# Reading a Nanobody Interface on an MmcQ-like Protein

The surface in question is a mixed one. Helices crowded with glutamate and aspartate lie beside a nonpolar patch built from leucine, isoleucine, valine and phenylalanine, and a proline-rich loop runs along the edge. The target is an MmcQ-like protein, and the binder covering this surface is a nanobody, which reaches it mainly through its first and third complementarity-determining loops (CDR1 and CDR3). Every structure and every outcome here is computed; nothing has been measured at the bench.

Target sequence: MPDAEDVRRIALSLPDTTEKVAWSMPTFRVAGKMFATLPEDETSIAVRCPKEERDELALAEPEKFWIAGHEAQFAWVRVRLAALEDEGELRDILADSWRQAAPPRLLEAHPRLGLPPEEARSGRSPRP

Starting nanobody: QVQLVESGGGLAKPGGSLRLSCVATGTSISVYTAGWYRQAPGKDRELVAEITSDGSTKYADSVKGRFTISRDDAKNAVYLQMSDLKSEDTAVYYCNINYIRKRWRGGKTLDYWGQGTRVTVSS

The two are predicted to dock like this:
């Protein structure tokens, strides 16, 4: 089960990422732009996620994803750490958020960071 | 936790009708593809009917024109209206919902099944 120490370690491993305390909580920023927060109780994170996809995630997996009331107007989703399957899922979430905030120069330098392996290659779903 | 509870099964005569219901808790089915599957004794489980989140439907050839799948997202429910029942429709019927997460590699298929409701068609 990923915890707050895993969040900090993984976030800070991403290129040009720094930690800055804001609103009495750690925030993680790439080139100054925030892509993740770690609220004080350390049970969740907030990350960037387009509104339509965020809304769908919260409906499909409410035990894992939700929308904080004050964040509803912004493209952010809350993620419950205890509901994550492993550190790999946490890494994918943080790297994807990093990619949404990173400037073009970093995206060009790290063209696959924050993308799924060979985008869309897993087009078939498992069936019962 | 997600749970699916089927109801509406029972005994019917050939030519009769039954309406199966499946109510979900622990998630909103609005973003899921929902379906009914059946398994007769000694046979593999097979798709009966499927309805996507946007309302598109798909039916097994053996039930086309006789069965209708529908959904009511406000009630978090999916239904199978069975008409012109035949003895070969005798099976345990299972409700399924599934969702493929588009984002993040943890995005395997979310796939949930009910416990089943028995339908017996006999003269």

Numbering runs sequentially along each chain. Target residues are always labeled as the target's; all others belong to the binder. Each variant is built on the incumbent, the best design so far, and compared with it.

## 1. Tyr99, Ile100 and Leu110

This variant has aspartate in place of Tyr99, methionine in place of Ile100 and glycine in place of Leu110, all in CDR3. A large loss is predicted, and the incumbent stays. In the incumbent, Tyr99 hydrogen-bonds to the target's Glu56 and lies against the target's Ala60, Leu110 rests on the target's Glu61, and Ile100 has no steady contact. The variant's modelled pose is too uncertain to compare contacts. One likely factor is that aspartate has no aromatic ring to cover the target's Ala60.

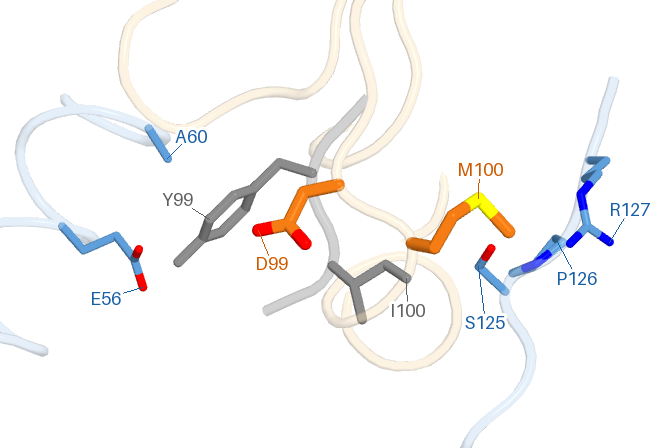
Aspartate in place of Tyr99 and methionine in place of Ile100, near the target's Glu56 and Ala60, with old side chains gray, new ones orange and target residues blue. Only one of the repeated predictions is pictured each time, with dashes for its possible hydrogen bonds; a bond that most other predictions lack is treated as absent in the text.

## 2. Ser28, Ile100 and Asp111

Here lysine stands in place of Ser28 in CDR1, with valine in place of Ile100 and tyrosine in place of Asp111 in CDR3. The predicted effect is strongly negative; the incumbent is kept. Ser28 pairs backbone to backbone with the target's Leu59 and also touches its side chain, while Ile100 and Asp111 make no steady contact. No reliable pose emerges for the variant, so the contacts do not explain the loss or show which mutation matters most.

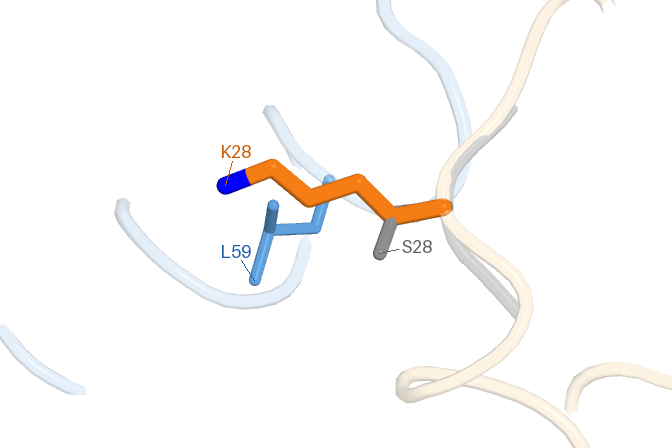
Lysine in place of Ser28, beside the target's Leu59.

## 3. Ser30, Ile100 and Arg105

The mutations are arginine in place of Ser30 in CDR1, and valine in place of Ile100 and lysine in place of Arg105 in CDR3. Predicted affinity falls, and the incumbent holds its place. Arg105 lies on the target's Pro116, whereas Lys105 only grazes the target's Asp92. Arg30 and Val100 find no steady partner, and the backbone hydrogen bond from Gln1 to the target's Glu63 disappears. Since lysine keeps the positive charge, lost contact is a likelier cause than lost charge.

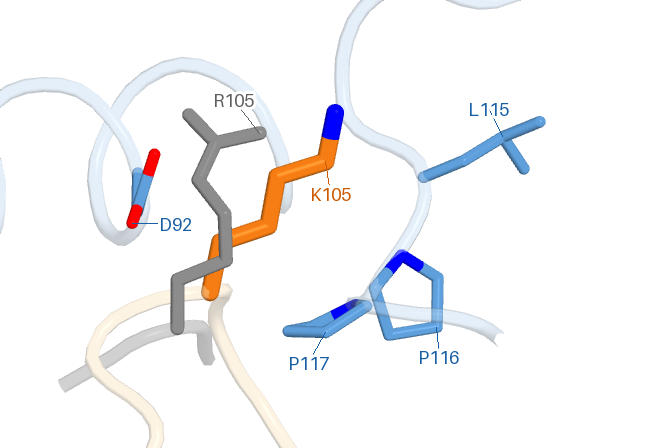
Lysine in place of Arg105, near the target's Asp92 and Pro116.

## 4. Tyr32, Tyr99 and Trp104

This variant combines lysine in place of Tyr32 in CDR1 with alanine in place of Tyr99 and glutamate in place of Trp104 in CDR3. It is predicted to destabilize the complex severely, so the incumbent remains. Trp104 is a hub: it covers the target's Leu57, Phe65 and Ile93 and hydrogen-bonds to the target's Asp96. Tyr32 hydrogen-bonds to the backbone of the target's Ala60. The new pose cannot be trusted in detail, but glutamate probably suits position 104 badly, being negatively charged close to the target's Asp92 and Asp96.

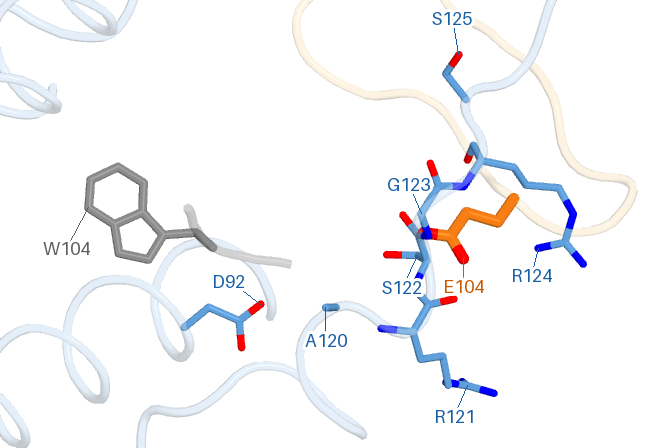
Glutamate in place of Trp104, near the target's Asp92 and Ala120.

## 5. Tyr99, Trp104 and Asp111

Arginine in place of Tyr99, isoleucine in place of Trp104 and tyrosine in place of Asp111 make up the next variant, all in CDR3. The outcome is a large predicted loss, and the incumbent is unchanged. Again the modelled pose is too uncertain for contacts to be read. Isoleucine is nonpolar, as the patch around the target's Leu57 and Phe65 would seem to ask, but it is smaller than tryptophan and cannot hydrogen-bond to the target's Asp96 through its side chain. That may contribute, though three mutations arrive together.

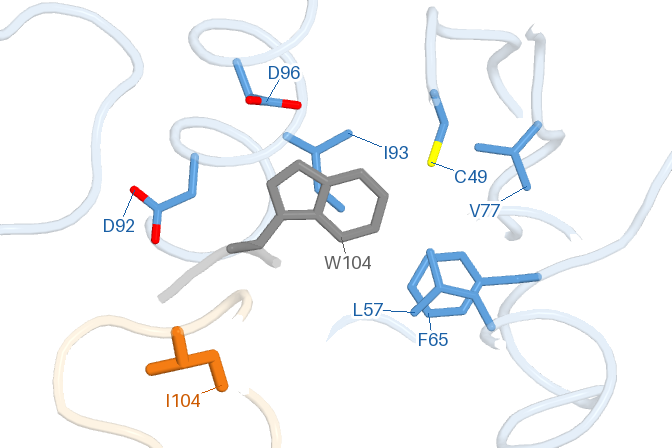
Isoleucine in place of Trp104, among the target's Leu57, Phe65, Ile93 and Asp96.

## 6. Arg103 and Lys108

Threonine takes the place of Arg103 and arginine the place of Lys108, both in CDR3. The predicted effect is negative, and the incumbent carries on. Arg103 forms salt bridges with the target's Glu53 and Asp96; Thr103 keeps only a hydrogen bond and packing with the target's Glu53. Arg108, by contrast, gains ground, bridging the target's Glu85, Asp86 and Asp92 where Lys108 reaches Glu85 alone. The binder also shifts, so the contacts give no clean account of the loss.

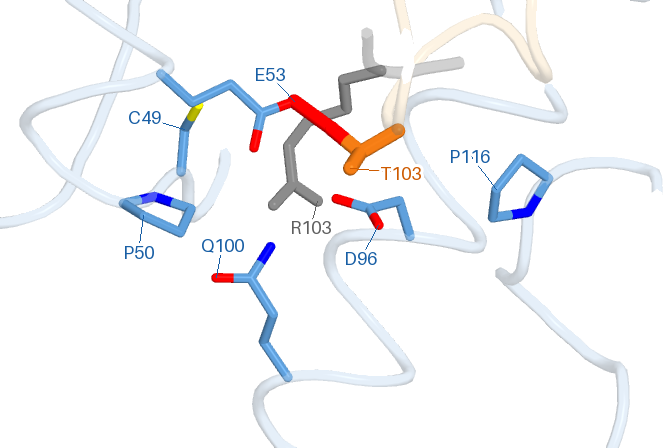
Threonine in place of Arg103, near the target's Glu53 and Asp96.

## 7. Ser28, Arg101 and Leu110

This variant carries phenylalanine in place of Ser28 in CDR1, and asparagine in place of Arg101 and glutamate in place of Leu110 in CDR3. Predicted affinity falls sharply, leaving the incumbent in place. Arg101 forms salt bridges with the target's Glu61 and Glu89, and Leu110 also rests against the target's Glu61. No dependable pose is available for the variant. A plausible contributor is charge: glutamate at 110 would bring a negative group toward the target's Glu61.

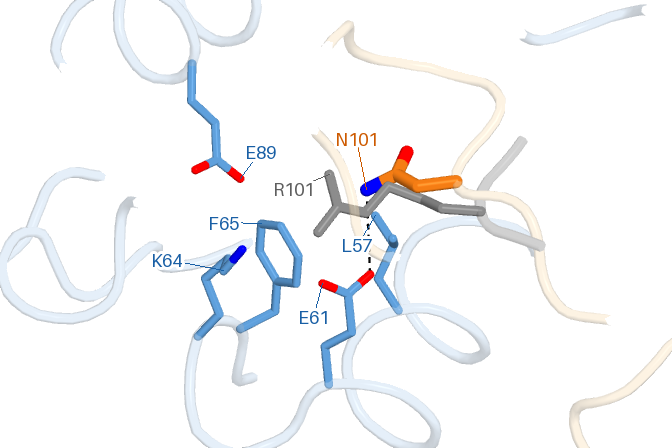
Asparagine in place of Arg101, near the target's Glu61 and Glu89.

## 8. Arg101 and Lys102

Glutamate replaces Arg101 and serine replaces Lys102, neighbors in CDR3. The complex is predicted to be destabilized, and the incumbent stands. Glu101 still lies on the target's Leu57, but the former salt bridges to the target's Glu61 and Glu89 become encounters between like charges, the likeliest reason for the loss. Lys102 and Ser102 each make only marginal contact. The pose moves as well: Ile100 now meets the target's Arg124, while Ser28 loses its backbone pairing with the target's Leu59.

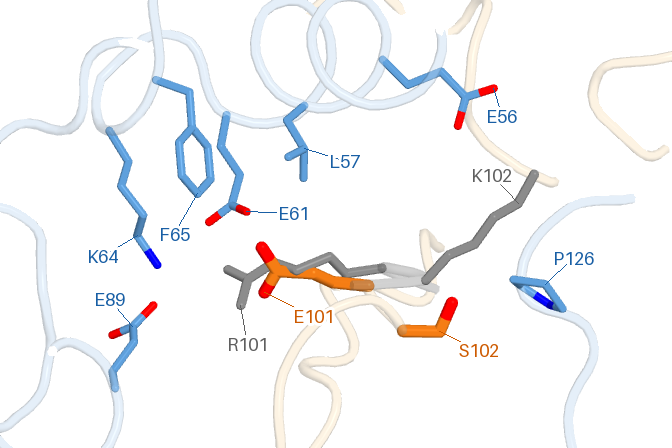
Glutamate in place of Arg101 and serine in place of Lys102, near the target's Leu57, Glu61 and Glu89.

## 9. Ile29, Tyr99 and Gly106

The mutations are leucine in place of Ile29 in CDR1, and phenylalanine in place of Tyr99 and leucine in place of Gly106 in CDR3. A gain is predicted, and this variant becomes the incumbent. Phe99 gives up the hydrogen bond to the target's Glu56 but still packs there and on the target's Ala60. Leu106 covers the target's Pro116 and Ala120, where glycine made almost no contact. Arg105 picks up salt bridges with the target's Glu85 and Asp86. The added nonpolar surface at 106 may help, but Leu29 touches nothing steadily and no mutation is tested alone.

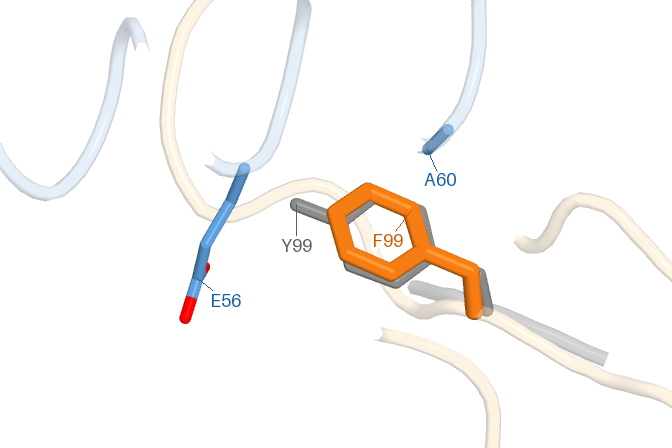
Phenylalanine in place of Tyr99, against the target's Glu56 and Ala60.

## 10. Tyr32, Ala34 and Leu106

Next come phenylalanine in place of Tyr32 and valine in place of Ala34, both in CDR1, with proline in place of Leu106 in CDR3. The predicted effect is negative, so the incumbent is retained. Phe32 stays on the target's Ala60 without the hydrogen bond to its backbone, and Pro106 keeps the target's Pro116 but loses Ala120. Thr27, Ser28 and Val31 also lose contacts with the target's Leu59 or Ala60. This broad loosening of CDR1 fits the result, though its source among the three mutations is unclear.

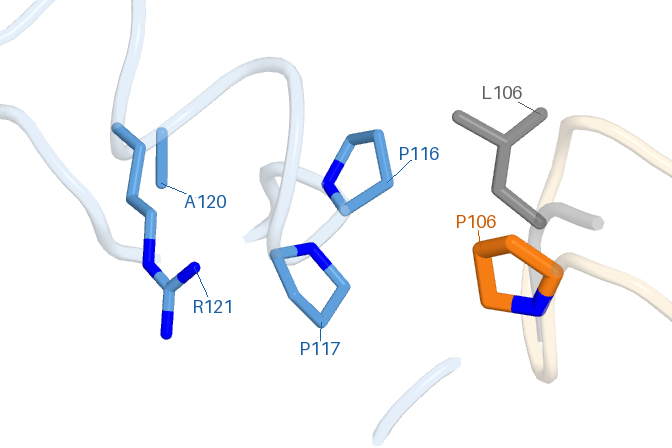
Proline in place of Leu106, near the target's Pro116 and Ala120.

## 11. Arg101 and Arg105

Glycine stands in place of Arg101 and serine in place of Arg105, both in CDR3. The variant is predicted to stabilize the complex by a large margin and becomes the incumbent. On paper much is surrendered: both arginines had salt bridges with acidic target residues. Yet the pose shifts, and Ser105 now packs on the target's Asp92, Ile93 and Asp96, with a hydrogen bond to Asp96. Lys102 gains contact with the target's Glu53. Perhaps the smaller side chains let CDR3 sit differently; the two mutations cannot be separated.

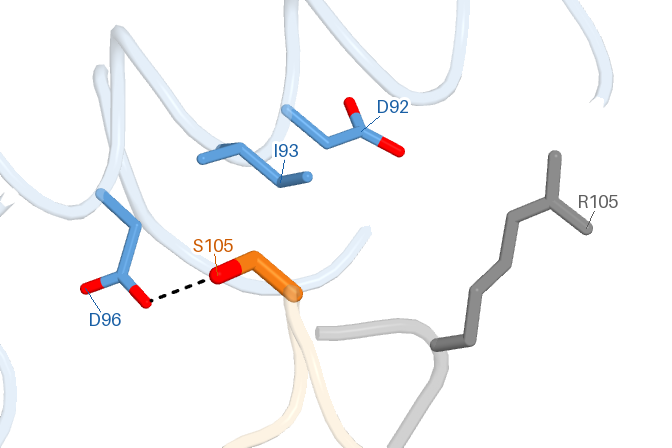
Serine in place of Arg105, beside the target's Asp92, Ile93 and Asp96.

## 12. Leu106 and Leu110

Isoleucine in place of Leu106 and asparagine in place of Leu110 define this CDR3 variant. A large loss is predicted; the incumbent stays. In the shifted pose of the incumbent, Leu106 occupies the nonpolar patch formed by the target's Cys49, Leu57, Phe65 and Ile93. Ile106 leaves it for the target's Pro116. Asn110 gains a hydrogen bond to the target's Glu61, and Tyr37, Glu50 and Asn96 all gain polar contacts with the target's Arg124. These evidently do not compensate, and the emptied nonpolar patch is the likeliest reason.

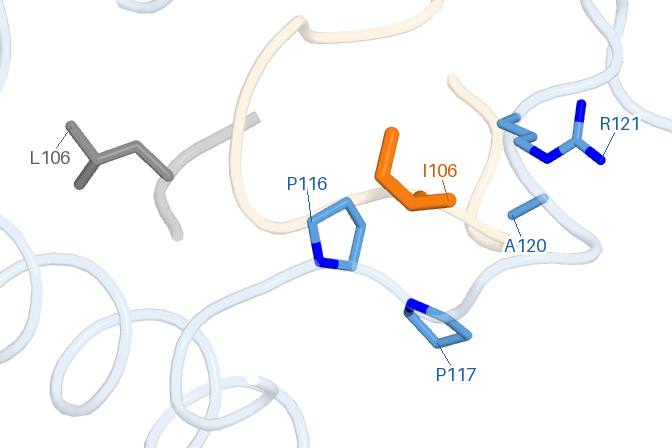
Isoleucine in place of Leu106, near the target's Pro116 and Ala120.

## 13. Tyr32, Asn98 and Arg103

This variant has phenylalanine in place of Tyr32 in CDR1, with methionine in place of Asn98 and asparagine in place of Arg103 in CDR3. Predicted affinity rises, and the variant takes over as the incumbent. Phe32 keeps its packing on the target's Ala60 but not the hydrogen bond. Met98 just reaches the target's Ser125. Asn103 trades salt bridges with the target's Glu53 and Asp96 for a hydrogen bond to Glu53, and Thr27 regains one to the backbone of the target's Leu59. The contacts lost look larger than those gained, so they do not explain the improvement.

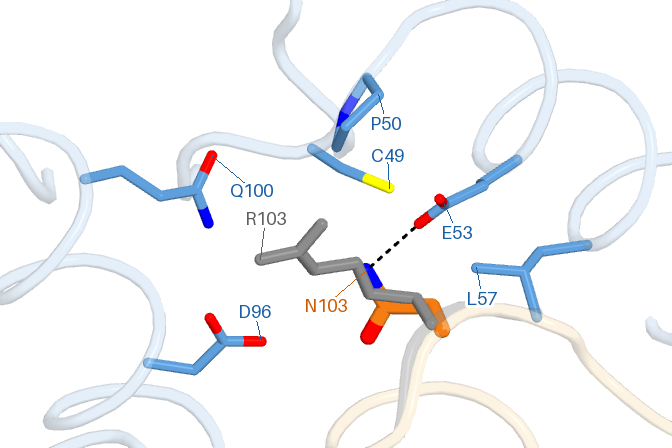
Asparagine in place of Arg103, near the target's Glu53 and Asp96.

## 14. Ser105 and Asp111

Asparagine replaces Ser105 and glutamate replaces Asp111 in CDR3. The predicted loss is large, and the incumbent is kept. Asn105 retains the hydrogen bond to the target's Asp96 and adds one to the backbone of the target's Gly114, but no longer packs on the target's Ile93. Trp104 leaves the target's Asp92 and Asp96, and Gln1 loses its bond to the target's Glu63. Residue 111 is marginal either way. Asparagine's larger size may disturb the neighboring tryptophan.

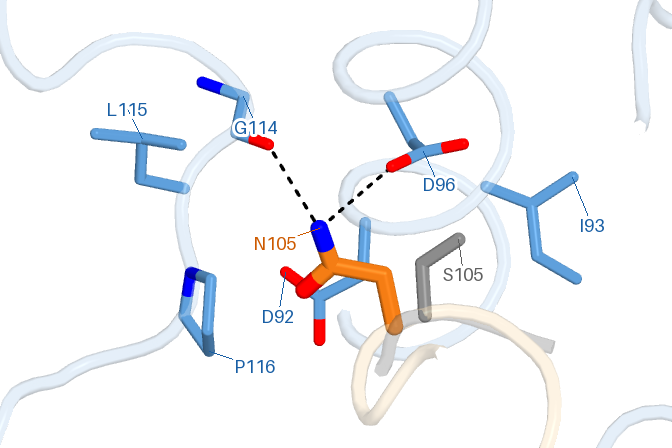
Asparagine in place of Ser105, near the target's Asp92, Ile93 and Gly114.

## 15. Gly101 and Asn103

Here glutamate takes the place of Gly101 and isoleucine the place of Asn103, again in CDR3. The predicted effect is strongly negative, and the incumbent remains. Ile103 packs on the target's Cys49, Glu53 and Leu57 but loses the hydrogen bond to Glu53. Glu101 touches the target's Leu57 and sits near the like-charged Glu61, a probable source of strain. Lys102 also loses its salt bridge with the target's Glu52.

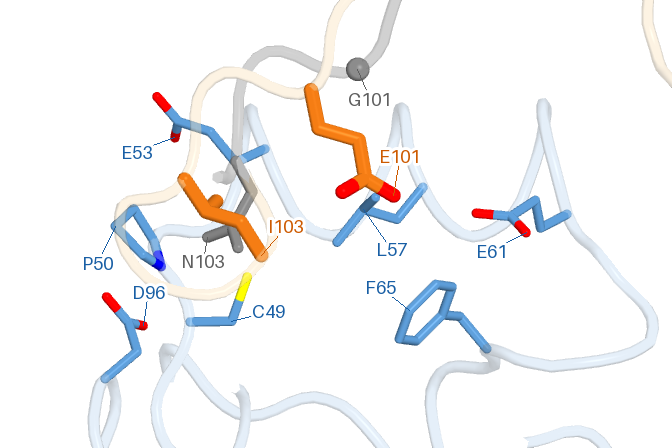
Isoleucine in place of Asn103 and glutamate in place of Gly101, near the target's Glu53, Leu57 and Glu61.

## 16. Ser30, Glu50 and Leu106

The mutations are isoleucine in place of Ser30 in CDR1, tyrosine in place of Glu50 in CDR2 and valine in place of Leu106 in CDR3. Predicted affinity drops heavily, and the incumbent stays. Positions 30 and 50 change little at the interface. Val106, however, abandons the target's Val47, Cys49, Leu57, Phe65 and Ile93 for Pro116 and Arg121 as the pose shifts, and Trp104 loses the target's Gly114 and Leu115. Valine's smaller side chain may simply fill the nonpolar patch less well.

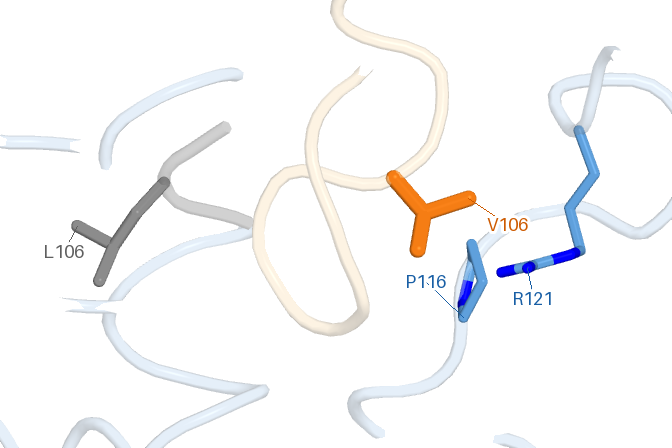
Valine in place of Leu106, near the target's Pro116 and Arg121.

## 17. Ser30, Val31 and Met98

This variant has arginine in place of Ser30 and alanine in place of Val31 in CDR1, with isoleucine in place of Met98 in CDR3. It is predicted to destabilize the complex greatly; the incumbent is untouched. Arg30 gains packing on the target's Leu59, and Leu110 gains the target's Ala60. Ala31 keeps Ala60 but loses the target's Glu56 and Leu59, while Ile98 loses a contact that was already faint. The smaller alanine is a reasonable suspect, though not an isolated one.

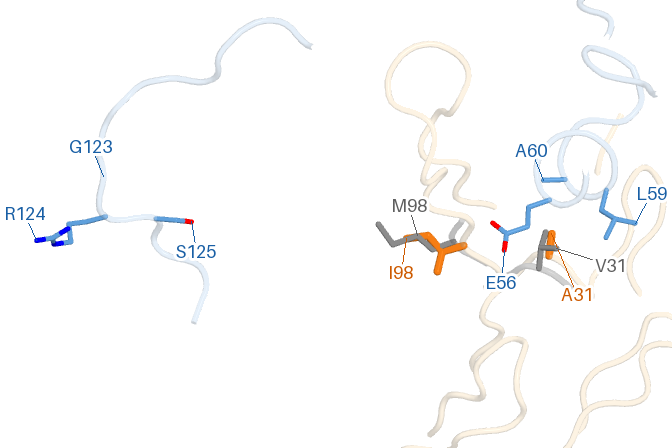
Alanine in place of Val31 and isoleucine in place of Met98, near the target's Glu56, Leu59 and Ser125.

## 18. Ile100 and Asn103

Alanine stands in place of Ile100 and tyrosine in place of Asn103, both in CDR3. A large loss is predicted, and the incumbent holds. Tyr103 hydrogen-bonds to the target's Glu61, Lys64 and Glu89, more partners than Asn103 has. But the pose shifts: Gln1 and Thr27 lose their hydrogen bonds to the target, and Lys102 exchanges the target's Glu52 for Asp96. Tyrosine's bulk may force the move, while position 100 makes no steady contact before or after.

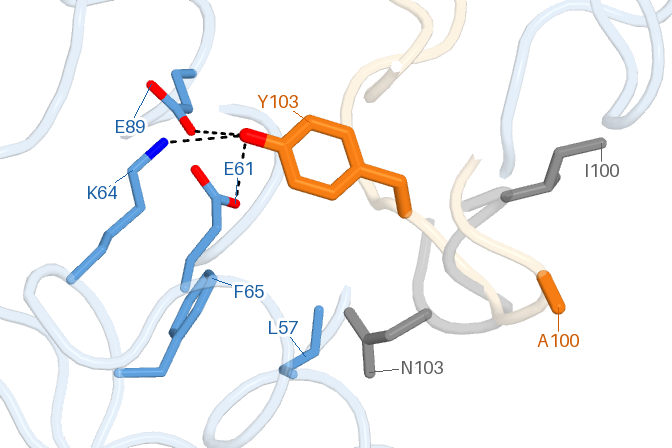
Tyrosine in place of Asn103 and alanine in place of Ile100, near the target's Glu61, Lys64 and Glu89.

## The final design

The overall best is the variant of section 13, with a large predicted gain over the starting nanobody and a confidently modelled interface.

Final nanobody: QVQLVESGGGLAKPGGSLRLSCVATGTSLSVFTAGWYRQAPGKDRELVAEITSDGSTKYADSVKGRFTISRDDAKNAVYLQMSDLKSEDTAVYYCNIMFIGKNWSLGKTLDYWGQGTRVTVSS

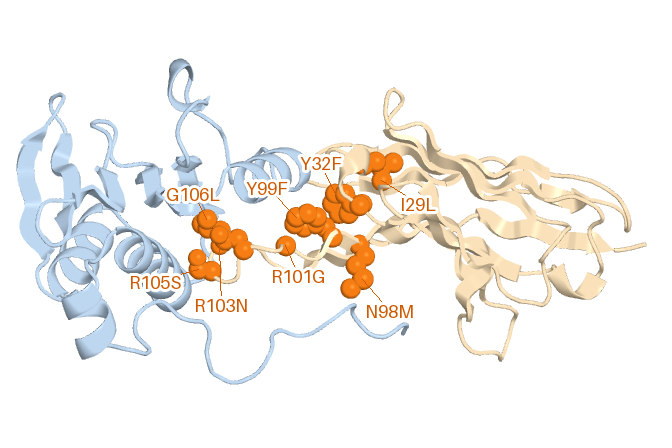
The whole final complex, with the target pale blue, the binder pale orange and the side chains that differ from the start shown as orange spheres.

## What this target wants from a binder

The predictions favor a nonpolar center with selective polar contacts around it. Position 106 gives the clearest lesson: leucine fills the patch around the target's Leu57, Phe65 and Ile93, while isoleucine and valine leave it, and every variant replacing that leucine is predicted to do worse. Position 104 favors tryptophan, which spans the target's Asp92, Asp96 and proline-rich loop; glutamate and isoleucine both appear in heavily losing variants.

Near the target's Ala60, aromatic side chains suit positions 99 and 32. Phenylalanine is accepted at both, although at 32 it also appears in a losing variant. Valine at 31 and leucine at 110 are best left alone, as every variant changing them loses.

Positive charge is useful but not everywhere. Lys102 bridges the target's Glu52 and Glu56 in the final model, yet the best design has shed arginines at 101, 103 and 105. Small residues fit there: glycine at 101, serine at 105 and, less explicably, asparagine at 103. Glutamate at 101 is worth avoiding, since both variants carrying it lose beside the target's acidic residues.

Most of these mutations were tried in company, so the lessons remain tentative. A longer list of contacts is also no guarantee: several variants gain hydrogen bonds or salt bridges and are still predicted to bind less well.